Side-chain swaps in a minibinder against a TFIIS family protein

The target was a Camelineae protein of the transcription elongation factor (TFIIS) family, possibly a single domain of it.

Target sequence: MAFSDDLPPPPRVNDHVKTRRNRKRRTIKTKQLEELISTATRAAHVARDKGFYIVSPEAIQCVEILRHMRTLPLNARLITKTDGLRVLLFLSKNGNPKIRSESKAVIDHWKSILHTKVH

Starting minibinder, 72 residues: MTEEEFEEKKRAFRAKFEKSLEGYSPEEREKAMKIFELGMEEVRKAGGDEELFERMKTMMEENVEEFVEEEQ

Co-folded model of the target and the binder:
């Protein structure tokens, strides 16, 4: 099954924004999260095509984005709105071993956020 | 960085990476070193970029177990 059939085209947004806001962590913007997900997905596709998943610049990029996503100031609404868990589930089943494990770590973290909101 | 600088850095890291493989079988070590060479070649193709070298080094150091079990 081809990667491109299940995903929307990645947005081509140049998000060069001077971040002059207060440095207190606030929820990121929907578009920023969408761009991270899109970029990680594209990087994962290129890394898979190379066949040497973990040692390509694209695999490194994807893993770095996934790790970054674990640290983002997110809430349940943003996670639900972006449909990001669907994309992460895809990566967790179809990425190289490292991308799969890092995707699962993000999924677990995001599910914890969703769970905490219920409480 | 220059080709000479890249080769010197690669040689030093190779020695460290090979040492980290002690305790693995000869077959596992051979597989890991093949993947090591592929990753270093990606850095060379990028012109020996120092930032990419350090990112690749970090990725390799963190994921040694994946190198010997990648085939699954």
């Amino acid at each position: 099954m081809a990667f491109s059939d299940d995903l929307p085209p990645p947005p081509r947004v140049n998000d060069h924004v001077k971040t002059r806001r207060n440095r207190k962590r606030r929820t990121i913007k929907t578009k920023q999260l969408e761009e991270l997900i899109s970029t990680a997905t594209r990087a994962a596709h290129v890394a898979r095509d190379k066949g040497f998943y973990i040692v390509s610049p694209e695999a490194i990029q994807c893993v770095e984005i996934l790790r970054h996503m674990r640290t983002l100031p997110l809430n349940a609404r943003l996670i639900t709105k972006t449909d990001g868990l669907r994309v992460l589930l895809f990566l967790s089943k179809n990425g190289n071993p490292k991308i799969r494990s890092e995707s699962k770590a993000v999924i677990d973290h995001w599910k914890s956020i969703l769970h905490t909101k219920v409480h | 960085m220059t080709e000479e600088e890249f080769e010197e850095k690669k040689r030093a890291f190779r020695a460290k990476f090979e040492k980290s493989l002690e305790g693995y079988s000869p077959e596992e070590r051979e597989k890991a070193m093949k993947i090591f060479e592929l990753g270093m070649e990606e850095v060379r193709k990028a012109g020996g970029d120092e930032e990419l070298f350090e990112r690749m080094k970090t990725m390799m150091e963190e994921n040694v177990e994946e190198f010997v079990e990648e085939e699954q």

The site joined a largely hydrophobic target loop, including I54 and V55, to a helical surface bearing P57, I60 and V63, with charged K50, E64, R67 and K98 around it. The binder faced it with helices 2 and 3. Binder M56, M59 and F67 covered nonpolar side chains, while E42, R55 and E62 formed salt bridges with target K50, E64 and R67, respectively.

All structures and effects on binding were computed, so they are plausible estimates rather than measurements. Each round altered the template, meaning the best binder so far. Residues below are the binder's unless assigned to the target.

In round 1, with E42Y and F67V, predicted binding came out far weaker than for the template. E42 had paired with target K50, and F67 had covered target I54 and V55. The variant could not be placed reliably, but losing the charge or shrinking that cover may have been responsible.

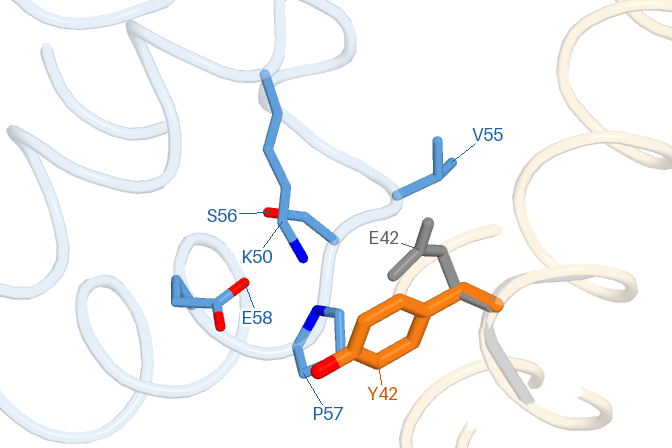
E42Y overlaid on the template's pose near target K50, P57 and E58, with the old side chain gray, the new one orange and target residues blue. Here and below, any dashes link polar atoms that lie close in one sampled model; a bond that most other predictions lack is treated as absent in the text.

In round 2, L38A and E70M were predicted to leave binding about as it was. A38 gave up the leucine's contact with target F52, while M70 settled against target Y53, which glutamate had only grazed. The effects may have been small or offsetting, and neither swap was kept.

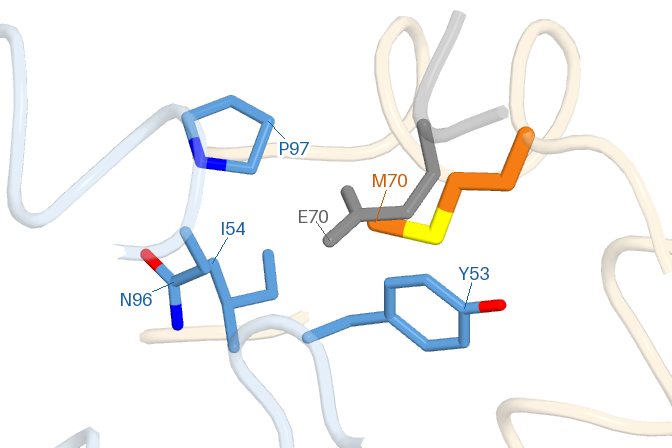
E70M beside target Y53, I54 and P97.

In round 3, the R55Y, E62K and E66R variant was modelled to bind far more weakly than the template. No dependable pose emerged. The swaps removed the partners of target E64 and R67, and the new positive charges may have been repelled by target R67 and K98.

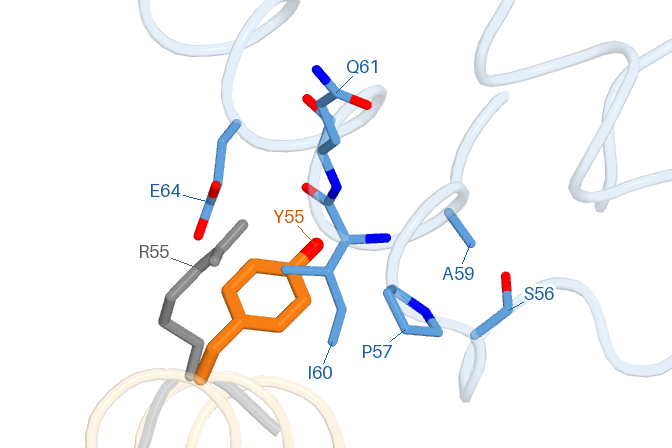
R55Y overlaid on the template's pose near target I60, Q61 and E64.

When N63V and E70A were made in round 4, predicted binding rose sharply. N63 had touched target I54 and K98, and V63 kept only the latter. A70 met target F52, whereas E70 had skimmed target Y53 and I54. Elsewhere, L38 gained target I54 and M59 gained target V55, although I35, E66 and F67 lost some packing. Valine may have suited the lysine's hydrocarbon stem, but neither swap was tested alone. This variant became the template.

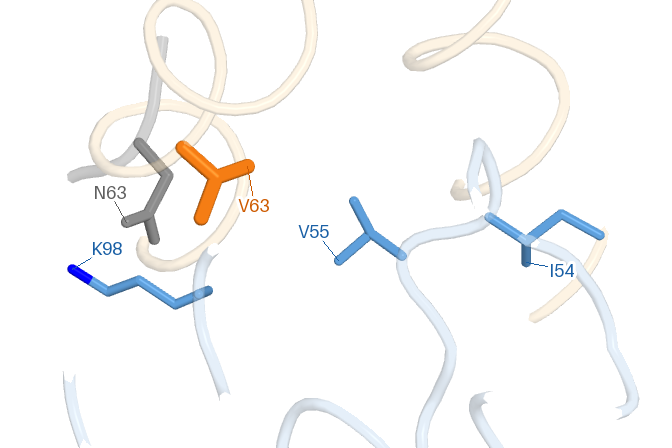
N63V beside target I54, V55 and K98.

With K34W and E42I in round 5, the binder was expected to rank far below the template. It adopted a different pose: position 34, previously free, met target L89 and I107, and I42 lay against target A76, I79, T80 and L114. The lost bridge from E42 to target K50 may have helped specify the original site.

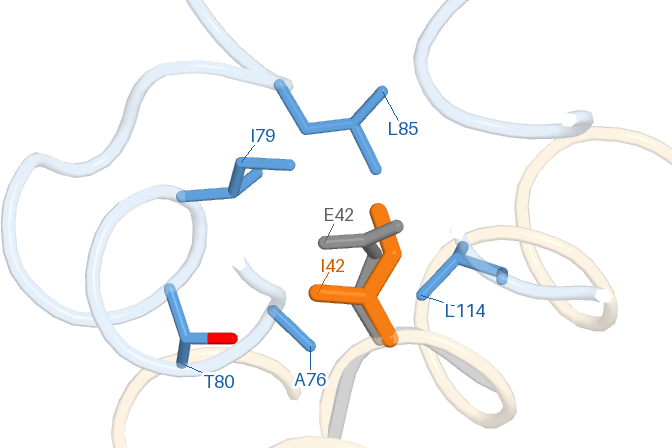
E42I near target A76, I79, T80 and L114, with the old binder overlaid on the new pose.

In round 6, with R55H, E62Q and V63Y, computed binding came out much weaker than for the template. R55 had bridged to target E64, and E62 to target R67 and K98. The new pose was uncertain, but largely neutral replacements would forfeit those pairings, and tyrosine may have crowded target K98.

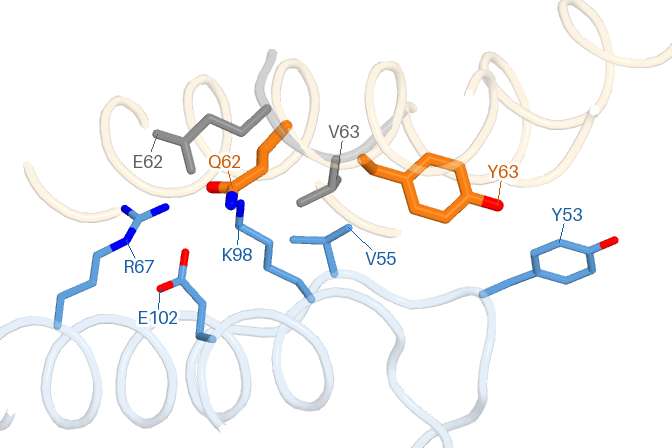
V63Y and E62Q overlaid on the template's pose near target V55, R67 and K98.

In round 7, M59L and Q72M greatly weakened predicted binding. M59 had reached target V55, I60, V63 and K98. Leucine kept the first two and added target A59, but lost the others, while L38 came off target I54. Position 72 made no lasting contact either way, so the altered shape at 59 seemed the likelier cause.

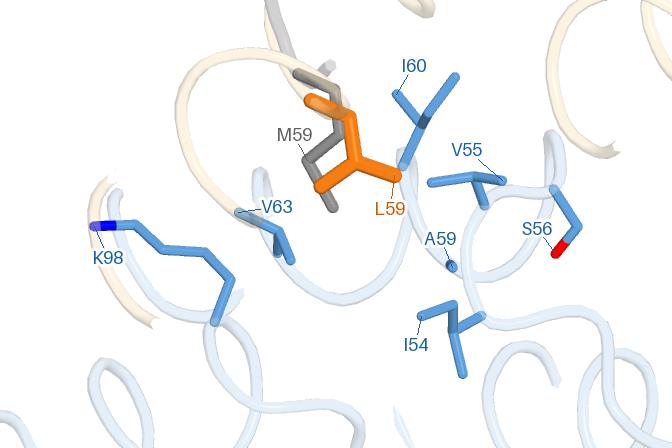
M59L among target V55, A59, I60, V63 and K98.

In round 8, the L38P and L52K variant was predicted to bind far less tightly than the template. L38 had rested on target I54 and L52 on target P57, and their replacements could not be located with confidence. Proline may have distorted helix 2, and lysine brought charge to a nonpolar contact.

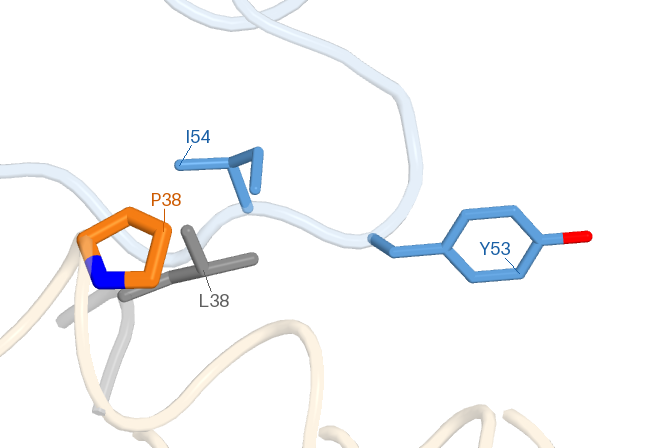
L38P beside target Y53 and I54.

When L52Y and Q72H were made in round 9, modelled binding fell steeply. No trustworthy pose resulted. Since Q72 had no stable hold on the target, a bulky ring fitting poorly where L52 met target P57 was the simpler explanation.

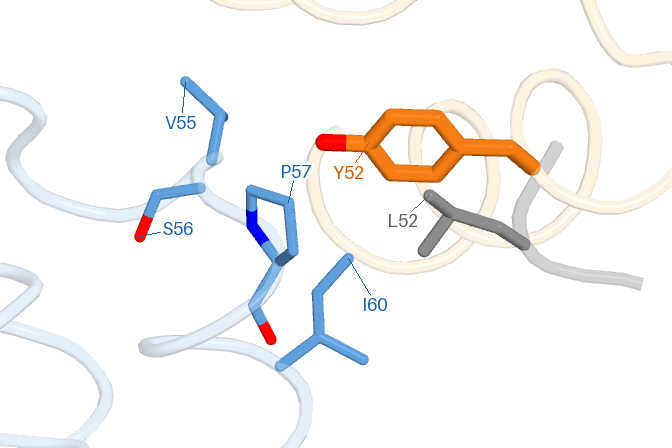
L52Y beside target S56, P57 and I60.

With R55L, E66D and F67I in round 10, the predicted ranking was far below the template's. R55 had paired with target E64, E66 had hydrogen-bonded to target S101, and F67 had contacted target Y53, V55 and P97. Any of these could have suffered, and the variant's placement was too uncertain to say which mattered.

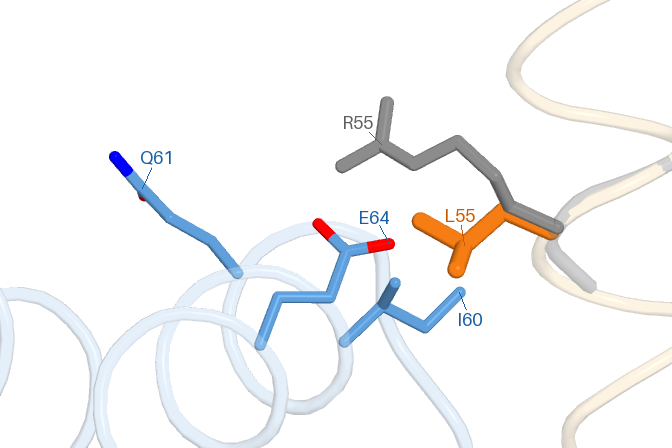
R55L overlaid on the template's pose near target I60, Q61 and E64.

In round 11, with M59Y and F67L, predicted binding came out far weaker than for the template. Y59 retained the methionine's partners and added packing and a backbone hydrogen bond at target I54. However, L67 exchanged target Y53, V55 and P97 for I54, and E66 lost its bond to target S101. The gains at 59 apparently did not offset the rearrangement around it.

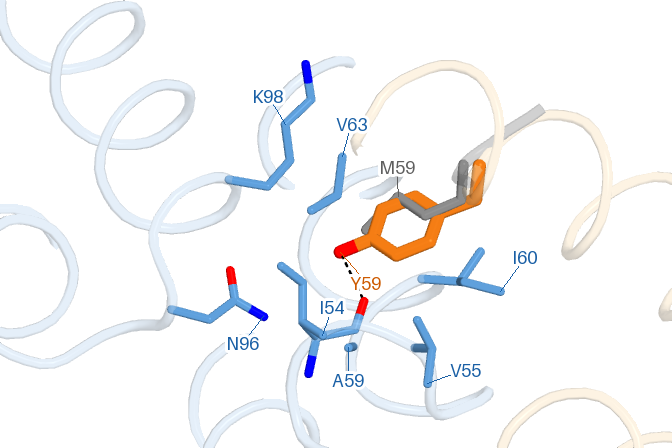
M59Y among target I54, V55, I60, V63 and K98.

In round 12, K34V and V63D severely weakened computed binding. The pose was left unresolved. K34 had no persistent partner, whereas V63 had leaned on target K98. Aspartate might seem a natural match for lysine, but the result suggested that nonpolar packing mattered more here.

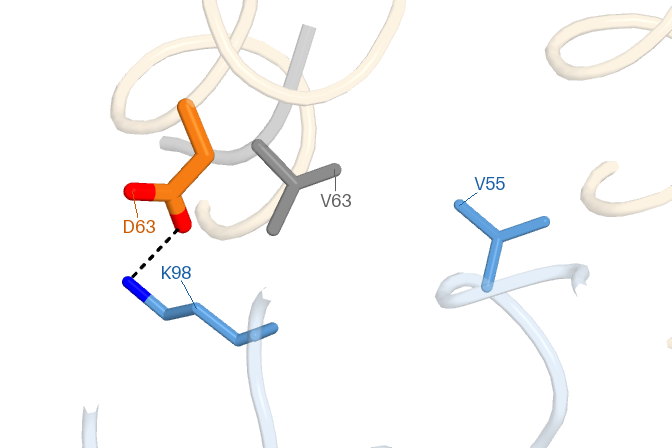
V63D beside target V55 and K98.

In round 13, the M56Q, M59Y and E66F variant was expected to bind much more weakly than the template. It had no well-defined placement. Both methionines had covered target V55 and I60, where a polar amide or rigid ring may have fitted badly, and phenylalanine could not reproduce the hydrogen bond to target S101.

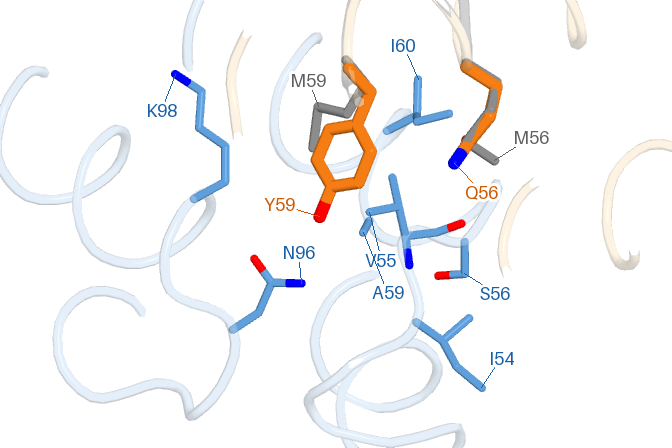
M59Y and M56Q overlaid on the template's pose near target V55, S56 and I60.

When E62Y and Q72F were made in round 14, predicted binding dropped markedly. The complex could not be modelled with confidence. With Q72 lacking regular contacts, removal of the salt bridges from E62 to target R67 and K98 was the more probable cause.

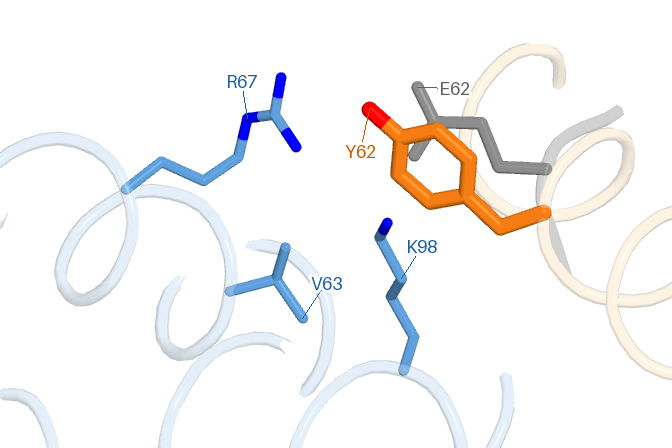
E62Y beside target V63, R67 and K98.

With E42W and L52M in round 15, the binder was predicted to rank far beneath the template. Both original residues had touched target P57, and E42 had also bridged to target K50. No reliable pose was found, but the result again fitted a need for an acid at 42.

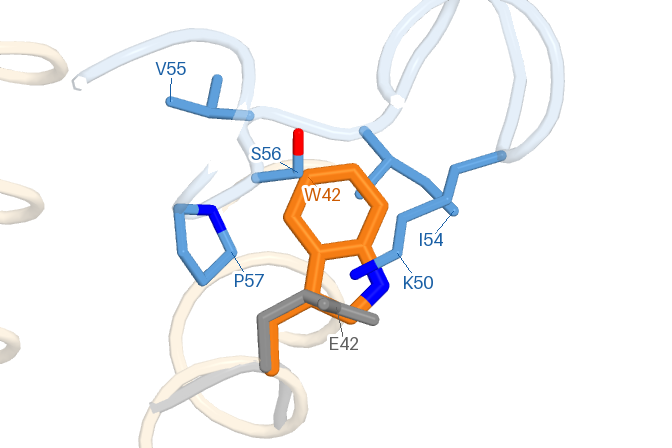
E42W overlaid on the template's pose near target K50, I54 and P57.

In round 16, with R55P and E66D, modelled binding came out far weaker than for the template. P55 still touched target I60 but could not pair with target E64, and D66 met target P97 instead of K98 and S101. The pose shifted and E62 lost its bridge to target R67, perhaps because proline disturbed helix 3.

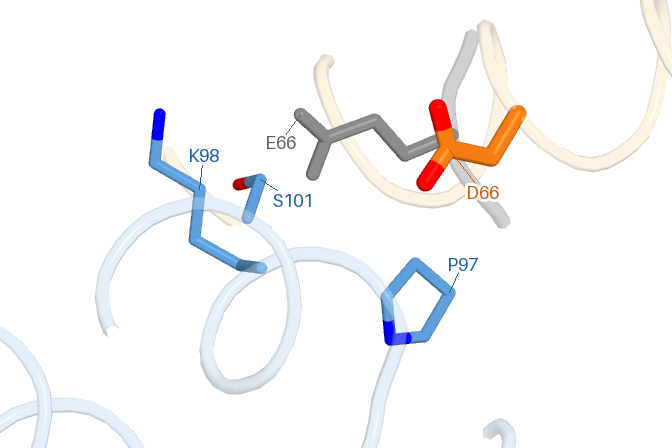
E66D beside target P97, K98 and S101.

In round 17, K31R and E66D weakened predicted binding. R31 lost the lysine's contact with target Y53. The shorter acid at 66 again traded target K98 and the S101 hydrogen bond for packing against target P97. Either change could have explained the decline.

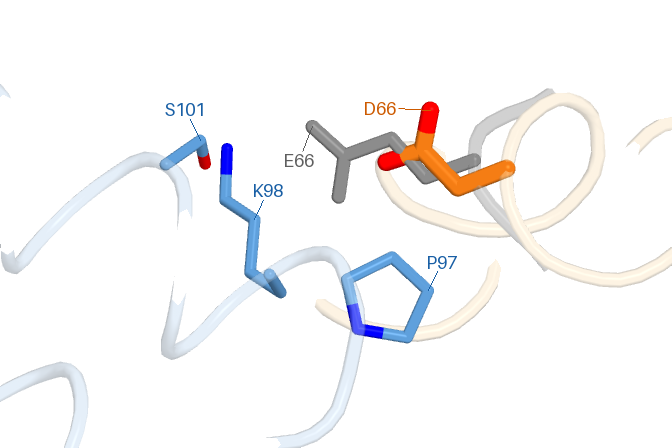
E66D with target P97, K98 and S101.

In round 18, the R11A, I35R and E66D variant was predicted to bind more tightly than the template. R35 kept the isoleucine's contact with target Y53 and extended to target I54. D66 moved to target P97 as before, and position 11 had no consistent target contact. Because E66D had also appeared in poorer variants, the longer reach at 35 was a plausible source of the gain, though R11A could have acted indirectly. All three swaps entered the template.

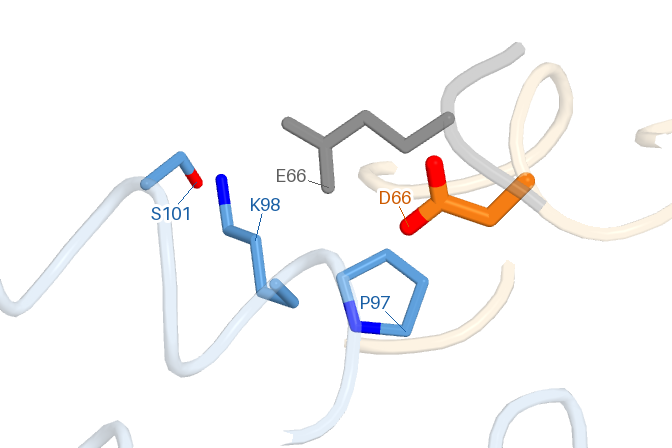
E66D near target P97, K98 and S101.

When R35F and M60L were made in round 19, computed binding went down sharply. F35 left target Y53 and I54 for V55, and L60 also pressed against target V55, which methionine had only brushed. D66 gained a salt bridge to target K98, but L38, E42 and V63 lost their packing against target I54, K50 and K98, respectively. Crowding at target V55 may have unsettled these neighbours.

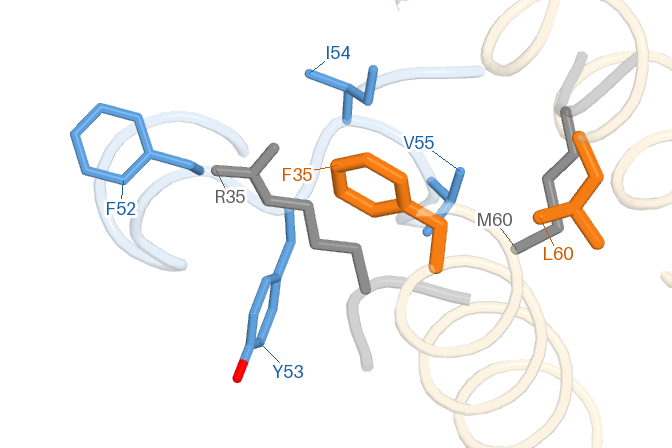
R35F and M60L beside target F52, Y53, I54 and V55.

The best design overall came from round 18. It carried R11A, I35R, N63V, E66D and E70A, had a confidently modelled interface, and was predicted to bind far better than the starting design.

Final sequence: MTEEEFEEKKAAFRAKFEKSLEGYSPEEREKAMKRFELGMEEVRKAGGDEELFERMKTMMEEVVEDFVEAEQ

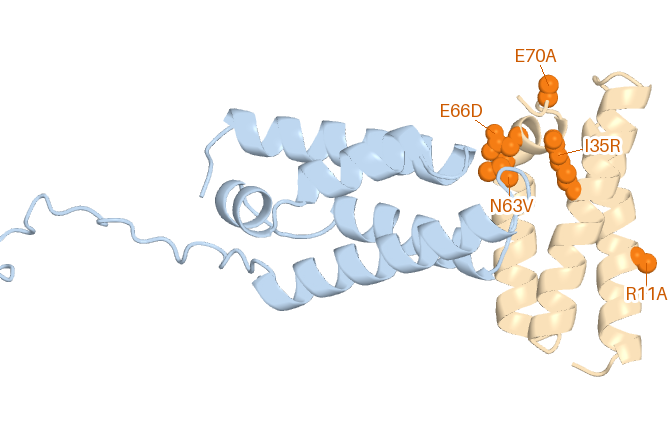
The final complex, with the target pale blue, the binder pale orange and side chains that differ from the start shown as orange spheres.

Taken together, the predictions favored a nonpolar centre flanked by complementary charges, although swaps always came in groups and individual roles remained inferences. The centre comprised flexible M56 and M59 over target V55 and I60, aromatic F67 on target V55, and leucines 38 and 52 on target I54 and P57. Around it, the favored arrangement was an acid at 42 for target K50, arginine at 55 for target E64, and an acid at 62 for target R67. The gains accompanied a compact nonpolar residue at 63 against target K98, a long side chain at 35 along target Y53 and I54, and alanine at 70, whose backbone ended up hydrogen-bonded to target Y53. The predictions disfavored variants that removed any of those charge pairs, put proline in the binding helices, placed rings at 52, 59 or 63, charged 52 or 63, or shortened M59 or F67.